Antibody Fv variants against a bacterial Smr domain-containing protein

The starting design was an antibody Fv that sat against a bacterial Smr domain-containing protein, using both its heavy chain (HC) and light chain (LC).

Target sequence: MSVRIVNVEEGFPTRDQALQKLAAAMPRARKDGITVLKVIHGYGSTGVGGILRPVIRNFLRQEKEAGSIQLFVNGESFSSFDTRSKQLLAGAPELLLDSDLGGNNKGVTLILL

Starting design: VH: QVQLVQSGAEVKKPGSSVKVSCKASGGTISKLLISWVRQAPGQGLEWMGWIHSIVDLENYAQKFQGRVIITADESSNTAYMELNSLKSEDTAVYYCAKYANITYIGERLDYVSAFDIWGQGTMVTVSS VL: DIVLTQTPLSLPVSLGDQASISCRSSQSLVDSNGNLWLHWYLQKPGQSPKLLIYKASNRESGVPDRFSGSGSGTDFTLKISRVEAEDLGVYFCSQGYNFPNVTFGAGTKLELK

Co-folded model of the target and the binder:
Amino acid sequence: MSVRIVNVEEGFPTRDQALQKLAAAMPRARKDGITVLKVIHGYGSTGVGGILRPVIRNFLRQEKEAGSIQLFVNGESFSSFDTRSKQLLAGAPELLLDSDLGGNNKGVTLILL
Amino acid sequence: QVQLVQSGAEVKKPGSSVKVSCKASGGTISKLLISWVRQAPGQGLEWMGWIHSIVDLENYAQKFQGRVIITADESSNTAYMELNSLKSEDTAVYYCAKYANITYIGERLDYVSAFDIWGQGTMVTVSS
Amino acid sequence: DIVLTQTPLSLPVSLGDQASISCRSSQSLVDSNGNLWLHWYLQKPGQSPKLLIYKASNRESGVPDRFSGSGSGTDFTLKISRVEAEDLGVYFCSQGYNFPNVTFGAGTKLELK
Repeated sequence: MSVRIVNVEEGFPTRDQALQKLAAAMPRARKDGITVLKVIHGYGSTGVGGILRPVIRNFLRQEKEAGSIQLFVNGESFSSFDTRSKQLLAGAPELLLDSDLGGNNKGVTLILL
Repeated sequence: QVQLVQSGAEVKKPGSSVKVSCKASGGTISKLLISWVRQAPGQGLEWMGWIHSIVDLENYAQKFQGRVIITADESSNTAYMELNSLKSEDTAVYYCAKYANITYIGERLDYVSAFDIWGQGTMVTVSS
Repeated sequence: DIVLTQTPLSLPVSLGDQASISCRSSQSLVDSNGNLWLHWYLQKPGQSPKLLIYKASNRESGVPDRFSGSGSGTDFTLKISRVEAEDLGVYFCSQGYNFPNVTFGAGTKLELK
């Protein structure tokens, strides 16, 4: 099994609490042999998703630039025809069976560790 | 509802090749994961391999490496399995089968690597 | 490759009997997420295999509750509480631990005495 879900939206966290949860999950996932994290952060103005999505994606941009992750894919761009998605799918082929593939889910972001 | 319909029985000579088709309905071949499995008469099931052409991923069982070519044609919604250099030991029923889709139990990924839909099978007989 | 050993290879029964089929794996089929990657199929004479039990103990839709699966690690069991004529055929265990790779046990033929 190559995929793990991290829900950073649960419990209506602050920005710092959500980032801390994600940052803690990444080394644990690597230790367990996980290659892809699927982060649930939500979107829009209902709940905390409108605040968390840009914060999480900005953090991941910084992590990619630092070389700490290989890449990330916005859920709305997650498609078998997308170049970054293909790299992510090569790291976790079971995601080819995932309903979010081609599903335009703005509430998730997928990380290739 | 997904269905897989395979091509008809074939009789082949040793040293020749066979190409079996598997046409999908109720789903798009590029969104299904199709494997090929064979069964010699009175014997068990052997997984042969798997391919996803859009993401250029493929795996073949070591036993068939170099002899089997699995392909898919999106325009006809059909998967194919070609087995080369046939021997009498290759006499078998050949099945296509699709992996079950992922579901979720709460936040936990409920991934299933089992075959939930099978084609009807194609008998390939290799004899002199 | 992961080897699956089924016992017995032939299981003669009378209708109404209990039946028990064993499948042993050459390595653990439990992943770091706790998933059990062992499945059971029934192939009736002249038919394609049909999925009965997935992930050790989950019945596929439409499978009667007289079928139950159990086990953990390397040892797995399929039980039929009261054998009916429609249950006759060959039972295969299968592992999907290293998706997409799959291996099968040799099969157990459930047949009338």

Numbering ran sequentially along each chain. HC CDR-H2 lay over target Ser80, Lys86 and Leu96, while CDR-H3 reached from target Leu97 and Asp98 to the strand carrying Val3 and Ile5. LC CDR-L1 met the target's N-terminus, and LC Phe99 covered target Pro93, Glu94 and Leu97. Every structure and binding outcome here was computed, not measured. Each variant was built on and compared with the template, the best design so far.

HC Ile102Val/Tyr104Ser with LC Ser32Arg/Phe99Ile weakened predicted binding. The variant could not be placed reliably. In the template, HC Tyr104 hydrogen-bonded to target Lys38 and Asp98, which a short serine might not reach, but no swap could be blamed individually.

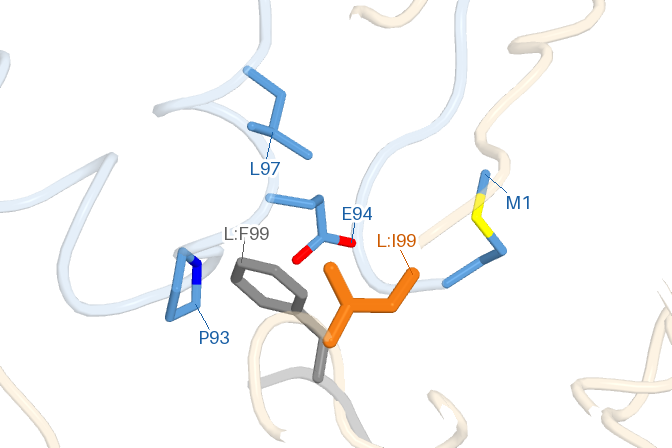
LC Phe99Ile beside target Pro93, Glu94 and Leu97, with the old side chain gray, the new one orange and target residues blue. Each close-up shows one of several predicted models, with close polar atoms joined by dashes; the discussion ignores those that don't recur across predictions.

Combining HC Asn101Gln/Ile102Leu with LC Ser32Met/Asn33Leu also gave weaker predicted binding. Its pose was uncertain. LC Asn33 had hydrogen-bonded to target Arg4 and the Val3 backbone, and a leucine side chain cannot make such bonds, which may have contributed.

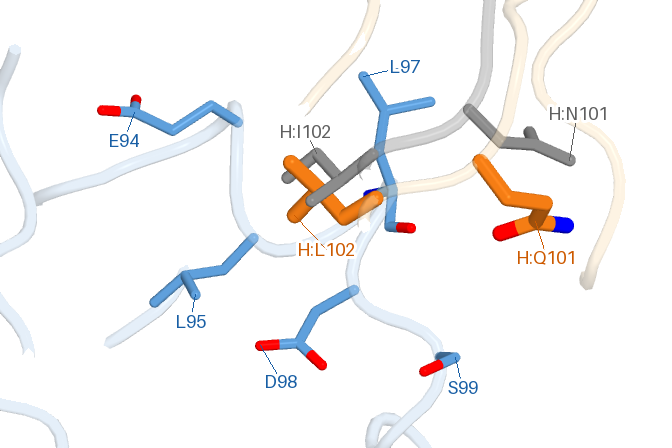
HC Asn101Gln/Ile102Leu near target Leu97, Asp98 and Ser99.

HC His52Lys made predicted binding far stronger, and this variant became the template. Histidine had simply rested against target Leu96. Lysine kept that contact, hydrogen-bonded to the Leu96 backbone and reached target Leu101. Its long hydrocarbon stem probably suited the leucines, while its amine could serve a backbone carbonyl. The pose shifted too: HC Val55 met target Leu101, HC Glu107 paired backbones with target Ile5, and HC Ile54 lost its packing against target Ser80 and Phe81.

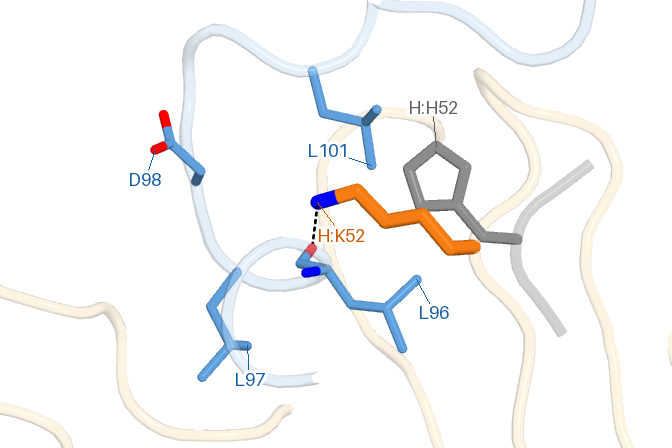
HC His52Lys with target Leu96 and Leu101, the old binder laid onto the new pose.

With HC Asn101Lys, predicted binding was essentially unchanged, and the swap was not kept. Neither side chain held a steady contact with the target.

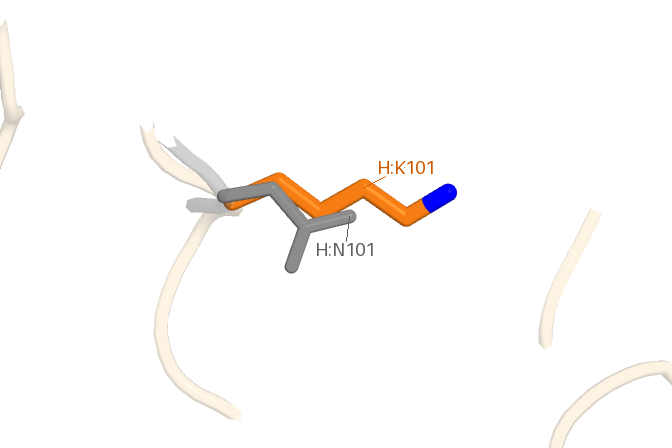
HC Asn101Lys, with no target residue close enough to draw.

HC Leu57Met/Ala100Pro/Glu107Asp/Leu109Ile strengthened predicted binding, and all four swaps were carried forward. HC Leu57 had only grazed the target, whereas the more flexible methionine settled against target Lys86 and Leu89. HC Asp107 retained the backbone bond to target Ile5 and lay against Arg4, a plausible neighbour for an acid. HC Ile109 kept target Val3 and traded Ile5 for Glu94, while HC Pro100 remained marginal. Fuller coverage of target Leu89, now also touched by HC Val55, may have helped, but the gain belonged to the group.

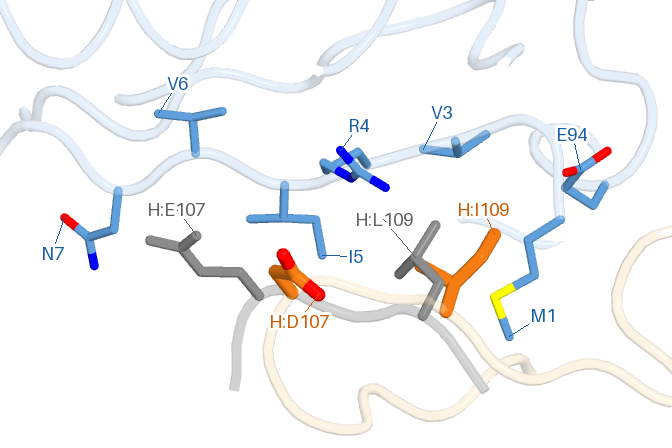
HC Glu107Asp/Leu109Ile near target Val3, Arg4, Ile5 and Glu94.

LC Tyr97Phe left predicted binding about level, so the template stood. Neither ring engaged the target consistently, suggesting that the hydroxyl had little role at the interface.

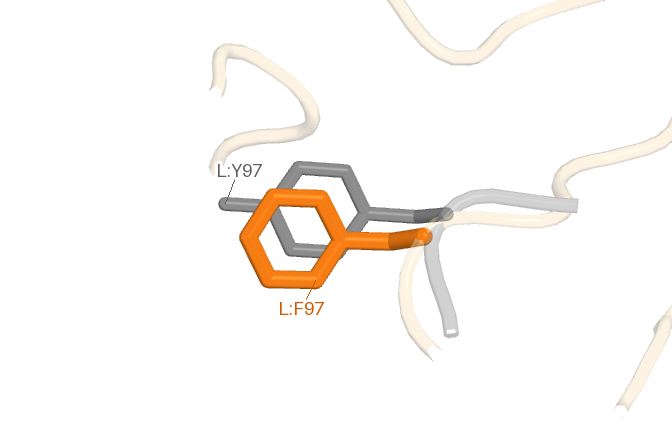
LC Tyr97Phe, with no target residue within drawing range.

For HC Val55Gln, predicted binding was weaker. Valine had nestled among target Ser79, Leu89 and Leu101. Glutamine made hydrogen bonds with target Ser80 but left Leu89, and HC Lys52 lost its packing against target Leu96 and Leu101. The new polar bonds apparently did not repay the lost hydrophobic contact.

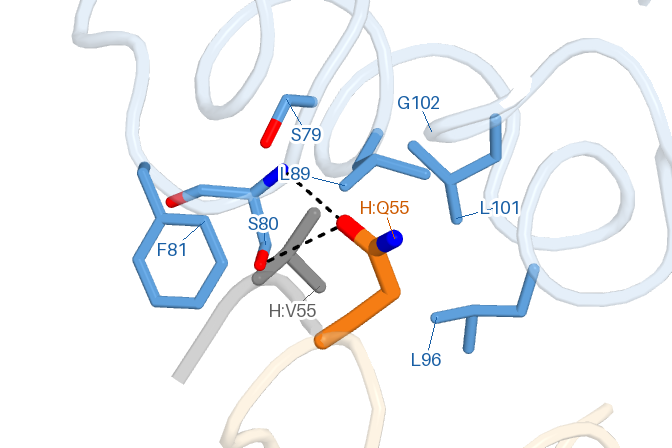
HC Val55Gln among target Ser79, Ser80, Leu89 and Leu101.

LC Asn33Asp made little difference to predicted binding and was set aside. By now the asparagine only brushed target Met1, and aspartate found no steady partner. HC Tyr104 lost its hydrogen bond to target Lys38 without evident cost.

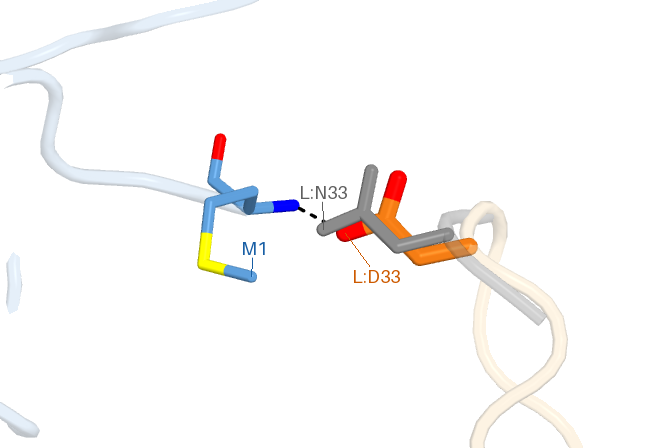
LC Asn33Asp near target Met1.

LC Phe99Asn led to weaker predicted binding. The phenyl ring had spanned target Pro93, Glu94 and Leu97, which the small, polar asparagine scarcely reached. HC Met57 also came away from target Lys86 and Leu89. HC Ile102 and Tyr111 gained contacts with target Leu97, but these seemingly could not replace the ring's broad nonpolar surface.

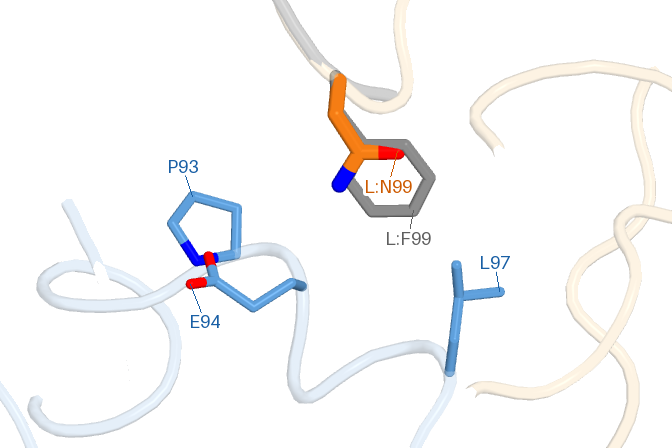
LC Phe99Asn facing target Pro93, Glu94 and Leu97.

After HC Leu33Phe/Asp56Glu/Arg108Tyr with LC Phe99Pro, predicted binding was weaker. HC Phe33 kept the same target leucines, and HC Tyr108 removed a positive charge close to target Arg4. HC Glu56 touched target Phe81 instead of making a backbone bond to Lys86, and LC Pro99 exchanged target Pro93 for Met1. The pose moved, costing HC Lys52 its packing against target Leu96 and Leu101. Those losses may have outweighed any relief of charge repulsion.

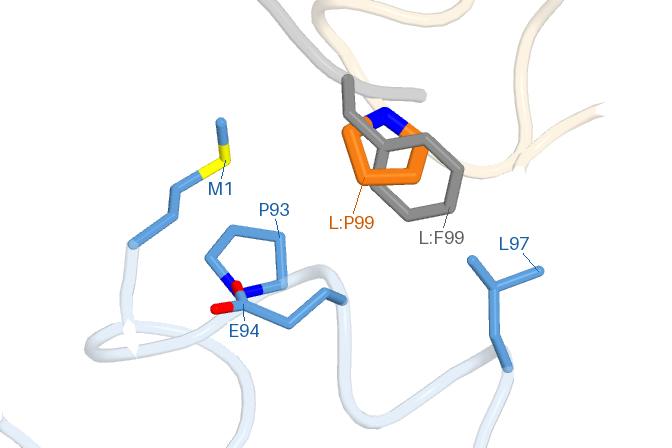
LC Phe99Pro beside target Met1, Pro93, Glu94 and Leu97.

HC Val55Pro left predicted binding much as it was, and valine stayed. Proline preserved the contacts with target Leu89 and Leu101, consistent with a preference for compact nonpolar residues here. HC Lys52 lost its hydrogen bond to the target Leu96 backbone, which suggested that this bond alone did not explain lysine's value.

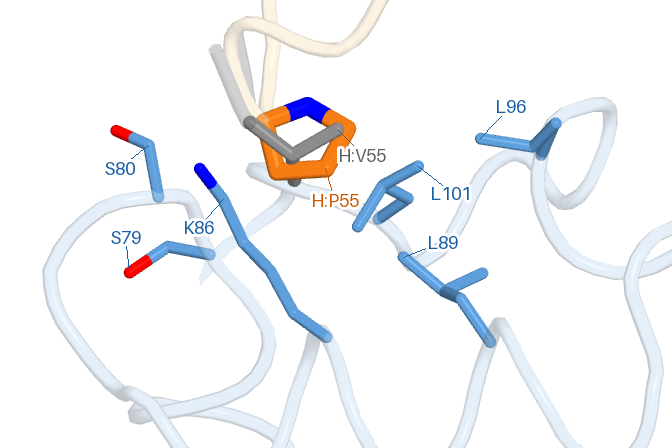
HC Val55Pro among target Ser80, Leu89 and Leu101.

HC Asn101Lys/Tyr111Leu/Ser113Ala with LC Asn33Asp produced stronger predicted binding and became the template. HC Leu111 kept tyrosine's contact with target Glu94 and added Met1, which HC Ile109 now also reached. LC Asp33 hydrogen-bonded to the target Met1 backbone. HC Lys101 only skimmed the surface, and HC Ala113 had no steady contact. Elsewhere, backbone bonds formed between HC Ile54 and target Ser80, and between HC Ile102 and target Leu97. Since HC Asn101Lys and LC Asn33Asp had each been neutral alone, the gain probably needed the other swaps or the combination.

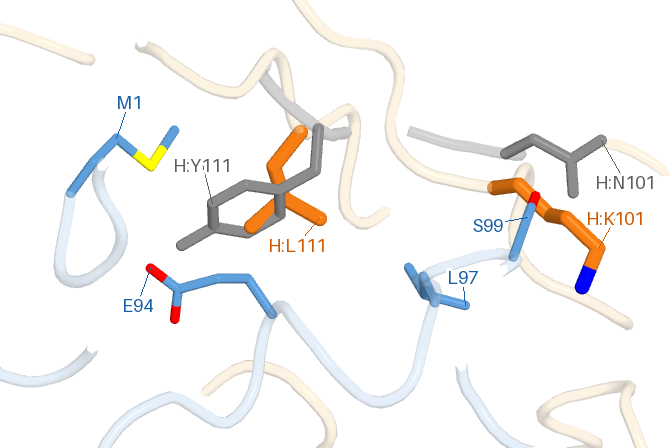
HC Asn101Lys/Tyr111Leu near target Met1, Glu94, Leu97 and Ser99.

With HC Lys52Ala/Ile54Tyr/Val55Glu/Tyr99Trp, predicted binding was far weaker. No dependable pose emerged. Judging from the template, the swaps removed the long lysine from target Leu96 and Leu101, put an acid beside target leucines and added bulk, any of which could have hurt.

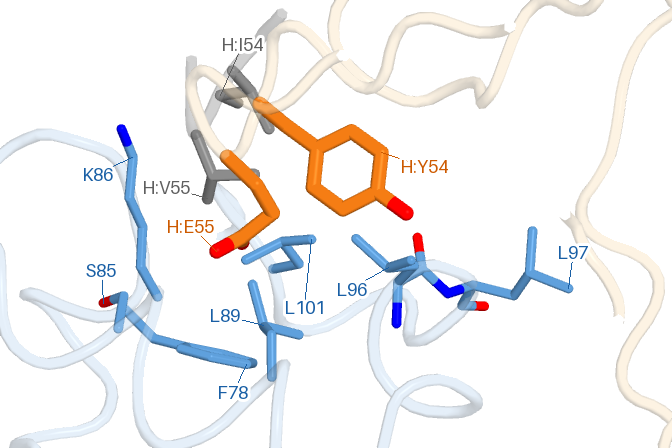
HC Ile54Tyr/Val55Glu near target Lys86, Leu89 and Leu101, the variant laid onto the template's pose.

HC Lys52Asp/Val55Asn/Tyr104Asp with LC Asp33Thr likewise made predicted binding far weaker. The new contacts could not be established. Short polar residues plausibly suited the target's leucine patch poorly, and HC Asp104 could have repelled target Asp98, though these effects were not separated.

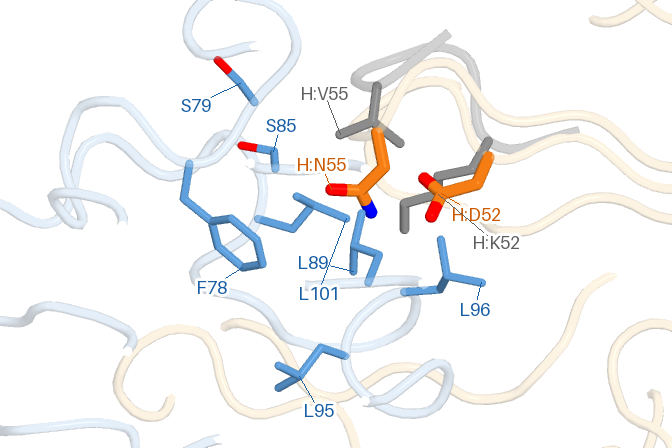
HC Lys52Asp/Val55Asn near target Leu89, Leu96 and Leu101, the variant laid onto the template's pose.

For HC Lys101Asn/Ile102Val/Ile109Leu with LC Trp37Tyr, predicted binding held roughly steady, and the template was retained. HC Val102 reproduced isoleucine's backbone bond to target Leu97 and its contacts with Leu97 and Asp98. HC Leu109 kept only target Val3, and LC Tyr37 hardly reached target Met1. In possible compensation, HC Asn101 leaned on target Leu97 and HC Asp107 formed a salt bridge with target Arg4.

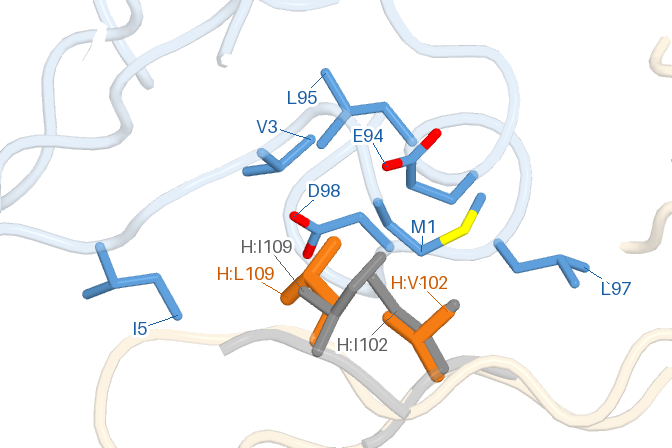
HC Ile102Val/Ile109Leu near target Met1, Val3, Leu97 and Asp98.

The best design overall carried HC His52Lys/Leu57Met/Ala100Pro/Asn101Lys/Glu107Asp/Leu109Ile/Tyr111Leu/Ser113Ala and LC Asn33Asp. Its predicted binding was far stronger than the starting design's, and its interface was confidently modelled.

Final design: VH: QVQLVQSGAEVKKPGSSVKVSCKASGGTISKLLISWVRQAPGQGLEWMGWIKSIVDMENYAQKFQGRVIITADESSNTAYMELNSLKSEDTAVYYCAKYPKITYIGDRIDLVAAFDIWGQGTMVTVSS VL: DIVLTQTPLSLPVSLGDQASISCRSSQSLVDSDGNLWLHWYLQKPGQSPKLLIYKASNRESGVPDRFSGSGSGTDFTLKISRVEAEDLGVYFCSQGYNFPNVTFGAGTKLELK

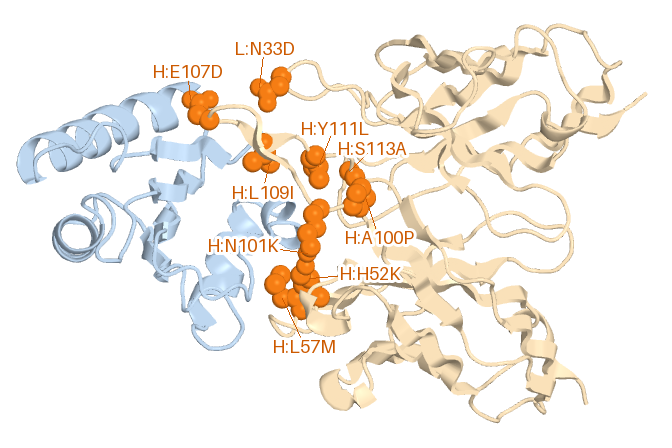
The whole final complex, with the target pale blue, the binder pale orange and side chains that differ from the start as orange spheres.

Taken together, the predictions favored a binder that covered the target's leucines. The clearest preferences were a long lysine at HC 52 against target Leu96 and Leu101, a compact nonpolar residue at HC 55 against target Leu89 and Leu101, and phenylalanine at LC 99 over target Pro93, Glu94 and Leu97. Grouped swaps gave less direct support to methionine at HC 57 and aliphatic residues at HC 109 and 111 around target Met1. Backbone bonds from HC 54, 102 and 107 framed this surface, along with HC Tyr104 reaching target Lys38 and Asp98. The predictions argued against polar side chains at HC 55 or LC 99 and, more tentatively, short or acidic ones at HC 52 and 104.